A lysine on a helix of the target, a DUF2200 domain-containing protein from Erysipelotrichaceae, lay where the CDR loops of the starting nanobody converged. All structures and binding outcomes here were predicted by a model, and none was measured in an experiment.

Target sequence: MSKLNTMTTEFTTYYAHVLKEAEDRNHTKEQVDTIIMWLTGYDEKALNQMIESRIDMEHFIKEAPAIHPNASMIQGRVNGEVVQDMQESTLKTIRQLEVLLEQLNKDEPLSTILRK

Starting nanobody: QVQLVESGGRLVQTGGSLRLSCAASGDTSSIALFGWFRQAPGKEREFVAAIIVIGDYAYYADSVAGRFTISRDNAKNTVALQMNSLKPEDTAIYYCAAFDFAGSGSGYDYWGQGTQVTVSS

Residues are numbered sequentially along each chain, not by an antibody scheme. Each step was made on, and compared with, the best design so far, called the parent sequence.

## Step 1: G55F

The predicted outcome for G55F was a large loss of binding. Gly55, in the binder's CDR2, had made no steady contact, and with phenylalanine there the model could not place the nanobody reliably. Glycine takes little room and permits unusual backbone angles, so a ring may have crowded or strained the loop as it then stood.

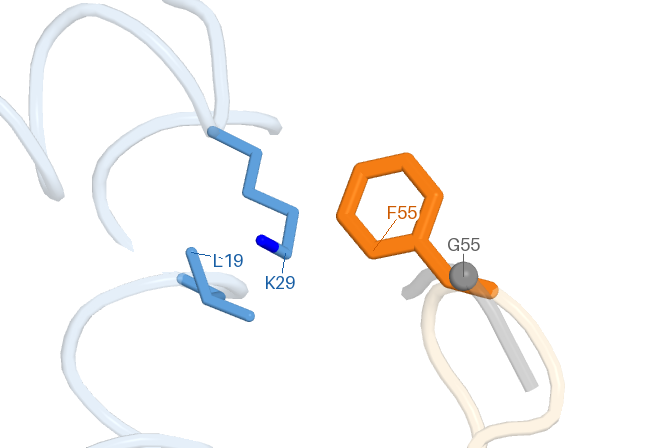
G55F near target Leu19 and Lys29, with the old side chain in gray, the new one in orange and target residues in blue. Throughout, dashed lines are the polar contacts of just the one model drawn; some don't hold up in repeat predictions, and the text doesn't count them.

## Step 2: S29A/I54F/D109E

With S29A/I54F/D109E swapped in, the nanobody ended up a weaker predicted binder, with an uncertain pose. Its Ser29 had formed a backbone hydrogen bond to target Lys20, its Ile54 had rested against target Leu19, Lys20 and Glu23, and its Asp109 had made a salt bridge with target Lys3. Extra bulk at position 54 was a plausible cause, but no change was isolated.

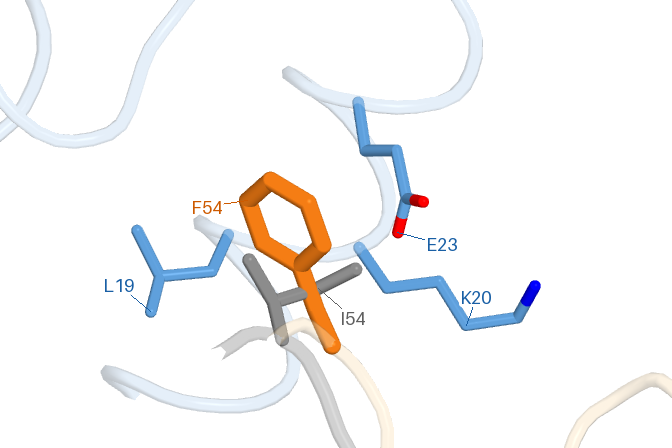
I54F beside target Leu19, Lys20 and Glu23.

## Step 3: F99K

The expected effect of F99K was much weaker binding. Phe99, in the binder's CDR3, had lain against target Lys3, Leu4 and Thr13. The variant gave no dependable complex, but trading a nonpolar ring for a positive charge beside target Lys3 could have introduced repulsion.

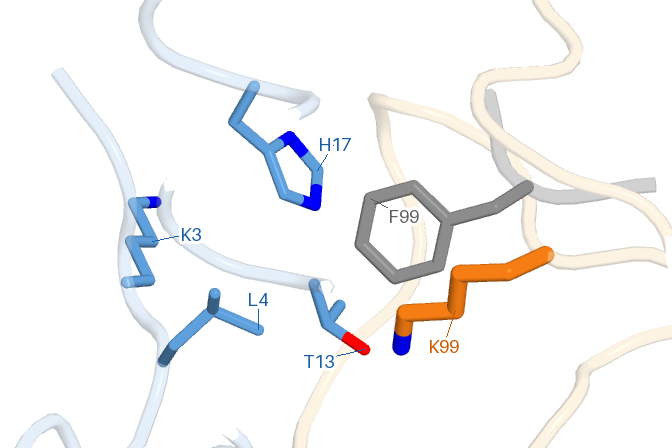
F99K with target Lys3, Leu4, Thr13 and His17.

## Step 4: L33H

In this binder, L33H sharply reduced predicted binding. Its CDR1 residue Leu33 had covered target Thr13 and Ala16, whose methyl groups suit an aliphatic neighbour. A flat, polar histidine probably matched them poorly, although the modelled complex was too uncertain to show it.

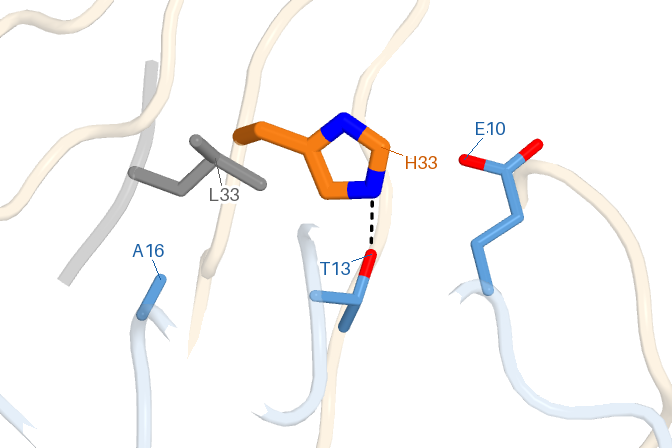
L33H near target Glu10, Thr13 and Ala16.

## Step 5: Y59R

Against the parent sequence, the computed outcome for Y59R was a loss. Binder Tyr59, in CDR2, had hydrogen-bonded to target Glu10 and also touched target Thr12, Glu52 and Arg54. Arginine might seem a good partner for the glutamates, yet no clear pose emerged. Perhaps the ring's packing mattered more, or target Arg54 repelled the new charge.

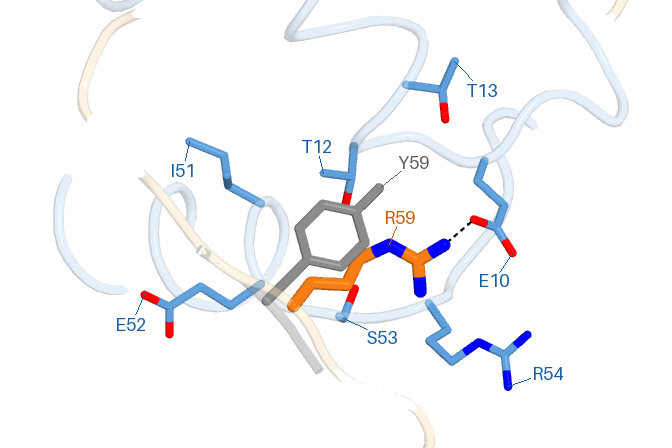
Y59R among target Glu10, Thr12, Glu52 and Arg54.

## Step 6: L33R

Swapping in L33R left a far weaker predicted binder that could not be positioned with confidence. Where the binder's leucine had met target Thr13 and Ala16, arginine presumably had to fit a long, charged side chain against a small, uncharged patch.

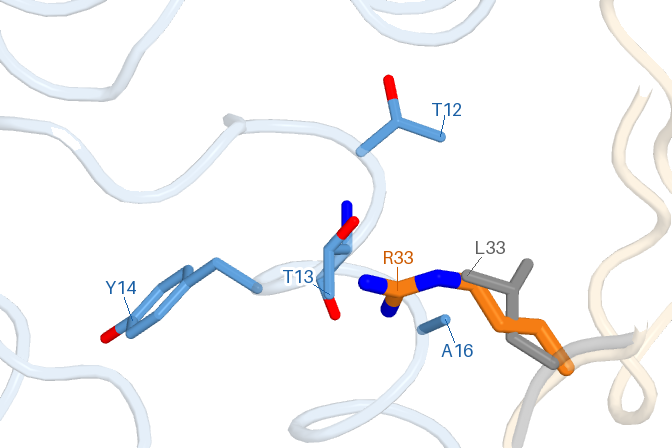
L33R laid onto the earlier design's pose, with target Thr12, Thr13, Tyr14 and Ala16.

## Step 7: L33R/D100L

The modelled effect of L33R/D100L was much weaker binding, with no settled pose. Binder Asp100, in CDR3, had made a backbone hydrogen bond to target Lys3. Since L33R alone had already been very costly, this showed only that D100L did not rescue it.

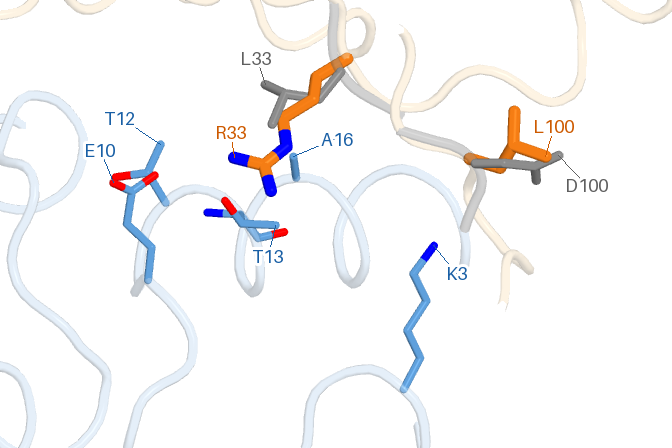
L33R/D100L laid onto the earlier design's pose, with target Lys3, Glu10, Thr12, Thr13 and Ala16.

## Step 8: S29D/L33Q/F99E

Together, S29D/L33Q/F99E greatly reduced predicted binding and left the pose unresolved. The new acids might have paired with target Lys20 and Lys3, which binder Ser29 and Phe99 had respectively contacted. However, the binder's nonpolar Leu33 and Phe99 both gave way to polar groups around target Thr13, and stripping water from those groups may have outweighed any attraction.

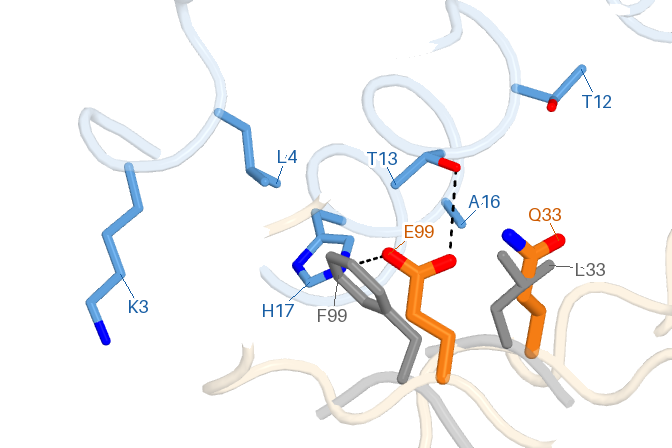
L33Q/F99E with target Lys3, Leu4, Thr13 and Ala16.

## Step 9: S30L

For S30L, the predicted outcome was a loss. Ser30, in the binder's CDR1, had only grazed target Lys20, and the variant had no trustworthy pose, so the contacts did not explain the result.

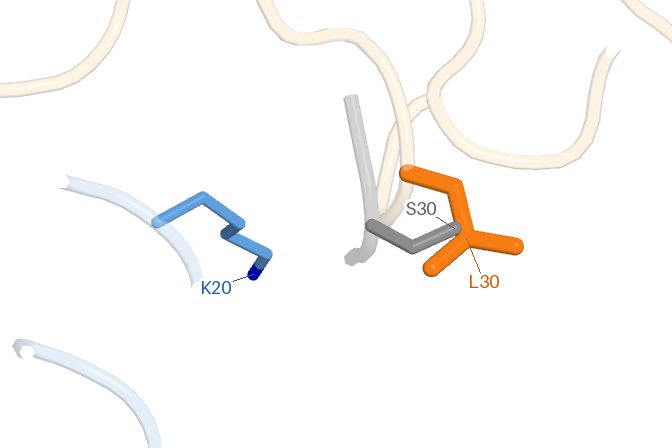
S30L beside target Lys20.

## Step 10: S30P/I54L/G107Y

With S30P/I54L/G107Y, the nanobody ended up a much weaker predicted binder, its placement in doubt. Binder Ser30 and Gly107 had merely brushed target Lys20 and Lys3, respectively, while I54L reshaped the side chain facing target Leu19, Lys20 and Glu23. Adding proline and removing glycine both restrict a backbone and may have distorted the loops, but the effects could not be separated.

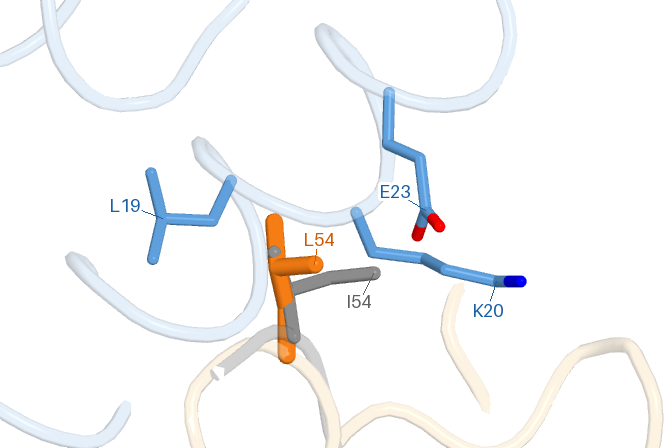
I54L against target Leu19, Lys20 and Glu23.

## Step 11: I54A

The expected effect of I54A was stronger binding. Alanine kept the isoleucine's contacts with target Leu19 and Glu23 but no longer reached target Lys20. Binder Ala32 also lost touch with that lysine, and binder Leu33 with target Thr13 and Ala16.

These losses did not explain a gain, though a smaller side chain may have let CDR2 sit more comfortably against the helix. I54A was carried forward into the parent sequence.

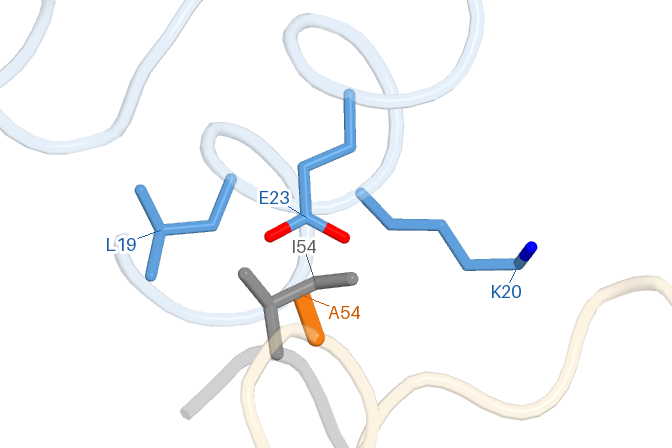
I54A against target Leu19, Lys20 and Glu23.

## Step 12: G55F/F101Y

In this binder, G55F/F101Y boosted predicted binding, and both changes were kept. Where binder Gly55 had just skimmed target Glu23, phenylalanine lay against target Leu19, Glu23, Thr28 and Lys29, with a backbone hydrogen bond to the glutamate. Binder Tyr101 retained the old ring's contacts with target His17 and Lys20 and added target Leu4, while binder Ala54 now reached target Lys20.

G55F alone had fared very badly in step 1. Shrinking its neighbour at position 54 may have made room for the ring, although F101Y could also have made the difference. A change rejected in one parent sequence can deserve another try once its surroundings differ.

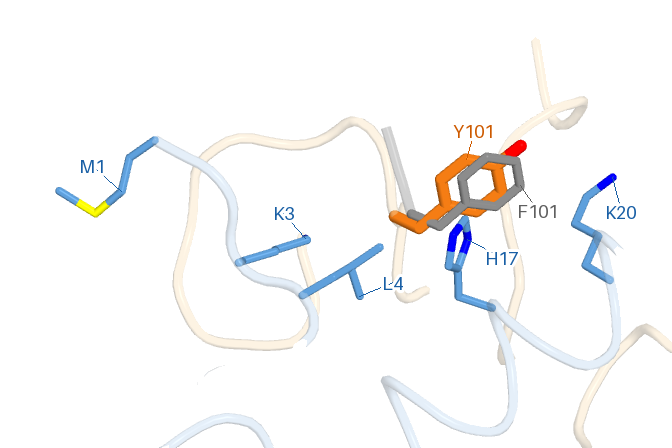
F101Y with target Met1, Lys3, Leu4, His17 and Lys20.

## Step 13: A102N

Compared with the parent sequence, A102N was a wash in predicted binding and was not kept. Neither side chain at this CDR3 position touched the target consistently. Elsewhere, binder Gly105 gained a backbone hydrogen bond to target Lys3, while binder Phe99 and Tyr101 parted from target Leu4, shifts that may have offset each other.

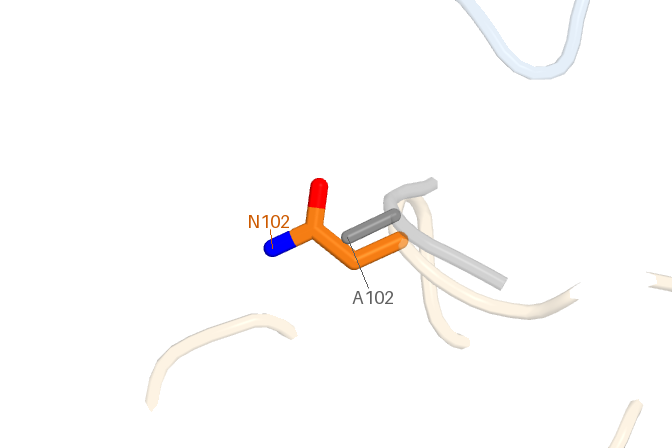
A102N, with no target residue close enough to be drawn.

## Step 14: Y57K/D100Y/Y101D

Swapping in Y57K/D100Y/Y101D gave a far weaker predicted binder and no reliable complex. Binder Tyr57 had packed against target Lys29 and Ile51 and hydrogen-bonded to target Glu52. Binder Asp100 had held its backbone bond to target Lys3, and binder Tyr101 had covered target Leu4, His17 and Lys20. Replacing both rings with charged groups probably sacrificed packing, though no single change could be blamed.

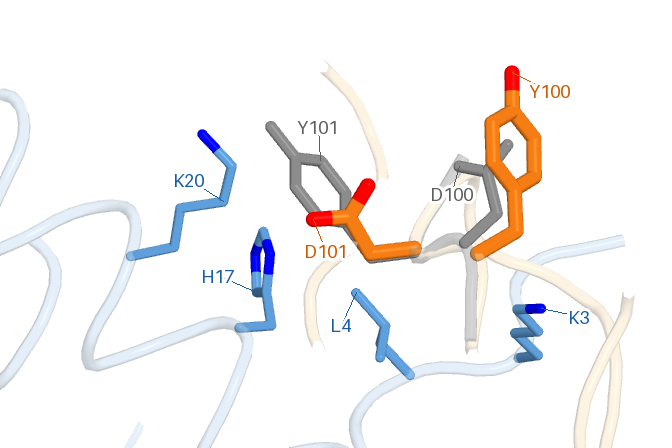
D100Y/Y101D laid onto the earlier design's pose, with target Lys3, Leu4, His17 and Lys20.

## Step 15: A54K

The computed effect of A54K was much weaker binding, with the pose left uncertain. Binder Ala54 had nestled against target Leu19, Lys20 and Glu23. Lysine could in principle have paired with the glutamate, but it also brought bulk and a like charge beside target Lys20. Together with step 11, this suggested a position with little spare room.

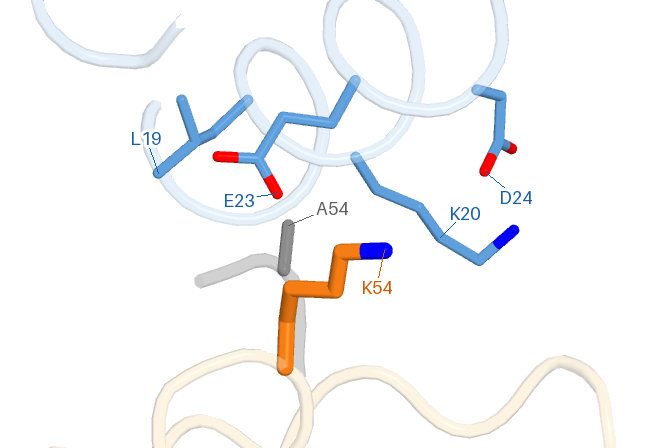
A54K near target Leu19, Lys20, Glu23 and Asp24.

## Step 16: A32I

In this binder, A32I greatly boosted predicted binding and joined the parent sequence. Its CDR1 residue Ala32 had touched only target Ala16, whereas isoleucine spanned target Ala16, His17 and Lys20. The branched side chain probably filled a gap along the helix face. That apparently outweighed losing binder Ser29's backbone hydrogen bond to target Lys20 and binder Tyr101's contact with target Leu4.

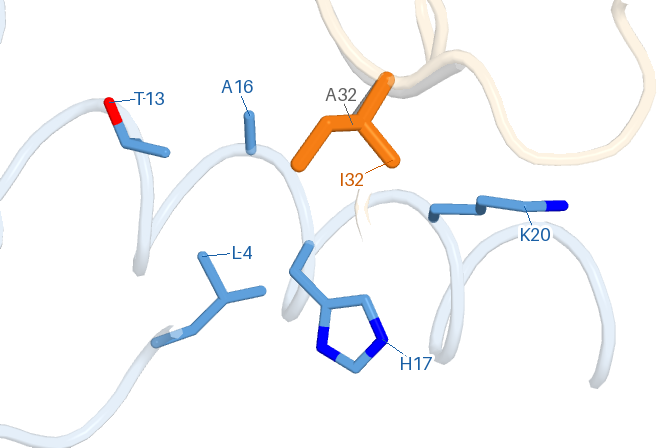
A32I with target Leu4, Thr13, Ala16, His17 and Lys20.

## Step 17: L33I/F99A/A102N

The predicted outcome for L33I/F99A/A102N was a gain, and all three changes were kept. Binder position 33 stayed aliphatic and on target Ala16, exchanging target Thr13 for Thr12. Binder Ala99 gave up the ring's contacts with target Lys3 and Thr13, and binder Asn102 made only glancing contact with that lysine.

Elsewhere, binder Tyr101 gained a hydrogen bond to target Glu21, and binder Gly105 bonded backbone to backbone with target Glu10, while framework Phe47 left target Arg54. Removing the ring at position 99 may have let CDR3 resettle, but the credit belonged to the combination.

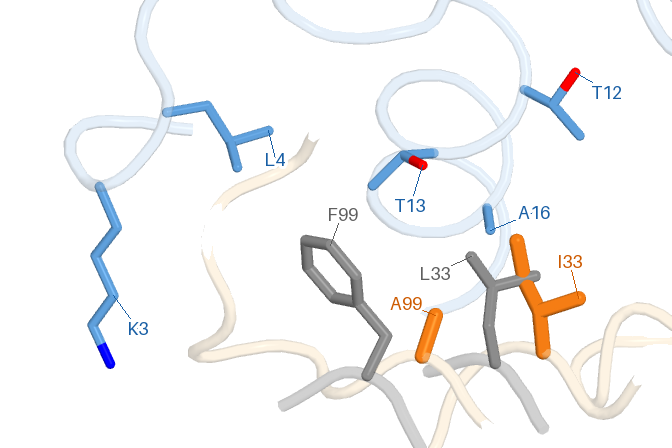
L33I/F99A with target Lys3, Leu4, Thr12, Thr13 and Ala16.

## The resulting design

The best design overall carried A32I/L33I/I54A/G55F/F99A/F101Y/A102N and was predicted to bind far better than the start, with a confidently modelled interface.

Final sequence: QVQLVESGGRLVQTGGSLRLSCAASGDTSSIIIFGWFRQAPGKEREFVAAIIVAFDYAYYADSVAGRFTISRDNAKNTVALQMNSLKPEDTAIYYCAAADYNGSGSGYDYWGQGTQVTVSS

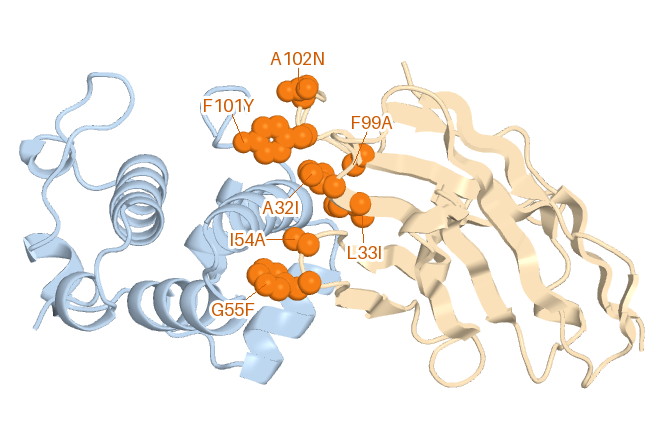
The final complex, with the target in pale blue, the binder in pale orange and side chains that differ from the start as orange spheres.

The predictions favored close nonpolar packing along the target helix around Ala16, supplied by isoleucines at binder positions 32, 33 and 52. They favored a small residue at binder position 54 and, in that setting, phenylalanine at 55 against target Leu19, Glu23, Thr28 and Lys29. Tyrosines completed the face, with binder Tyr57 and Tyr59 around target Glu52, and binder Tyr101 on target His17 and Lys20 and bonded to target Glu21. Binder Gly105 and Gly107 added backbone hydrogen bonds to target Glu10.

The predictions disfavored polar or charged residues at binder position 33, bulk at 54, arginine at 59 and lysine at 99, although alanine at 99 was accepted in combination. Despite the site's many charges, every variant that introduced a new charged side chain was predicted to bind worse, so the pattern to follow was well-fitted aliphatic and aromatic groups supported by hydrogen bonds.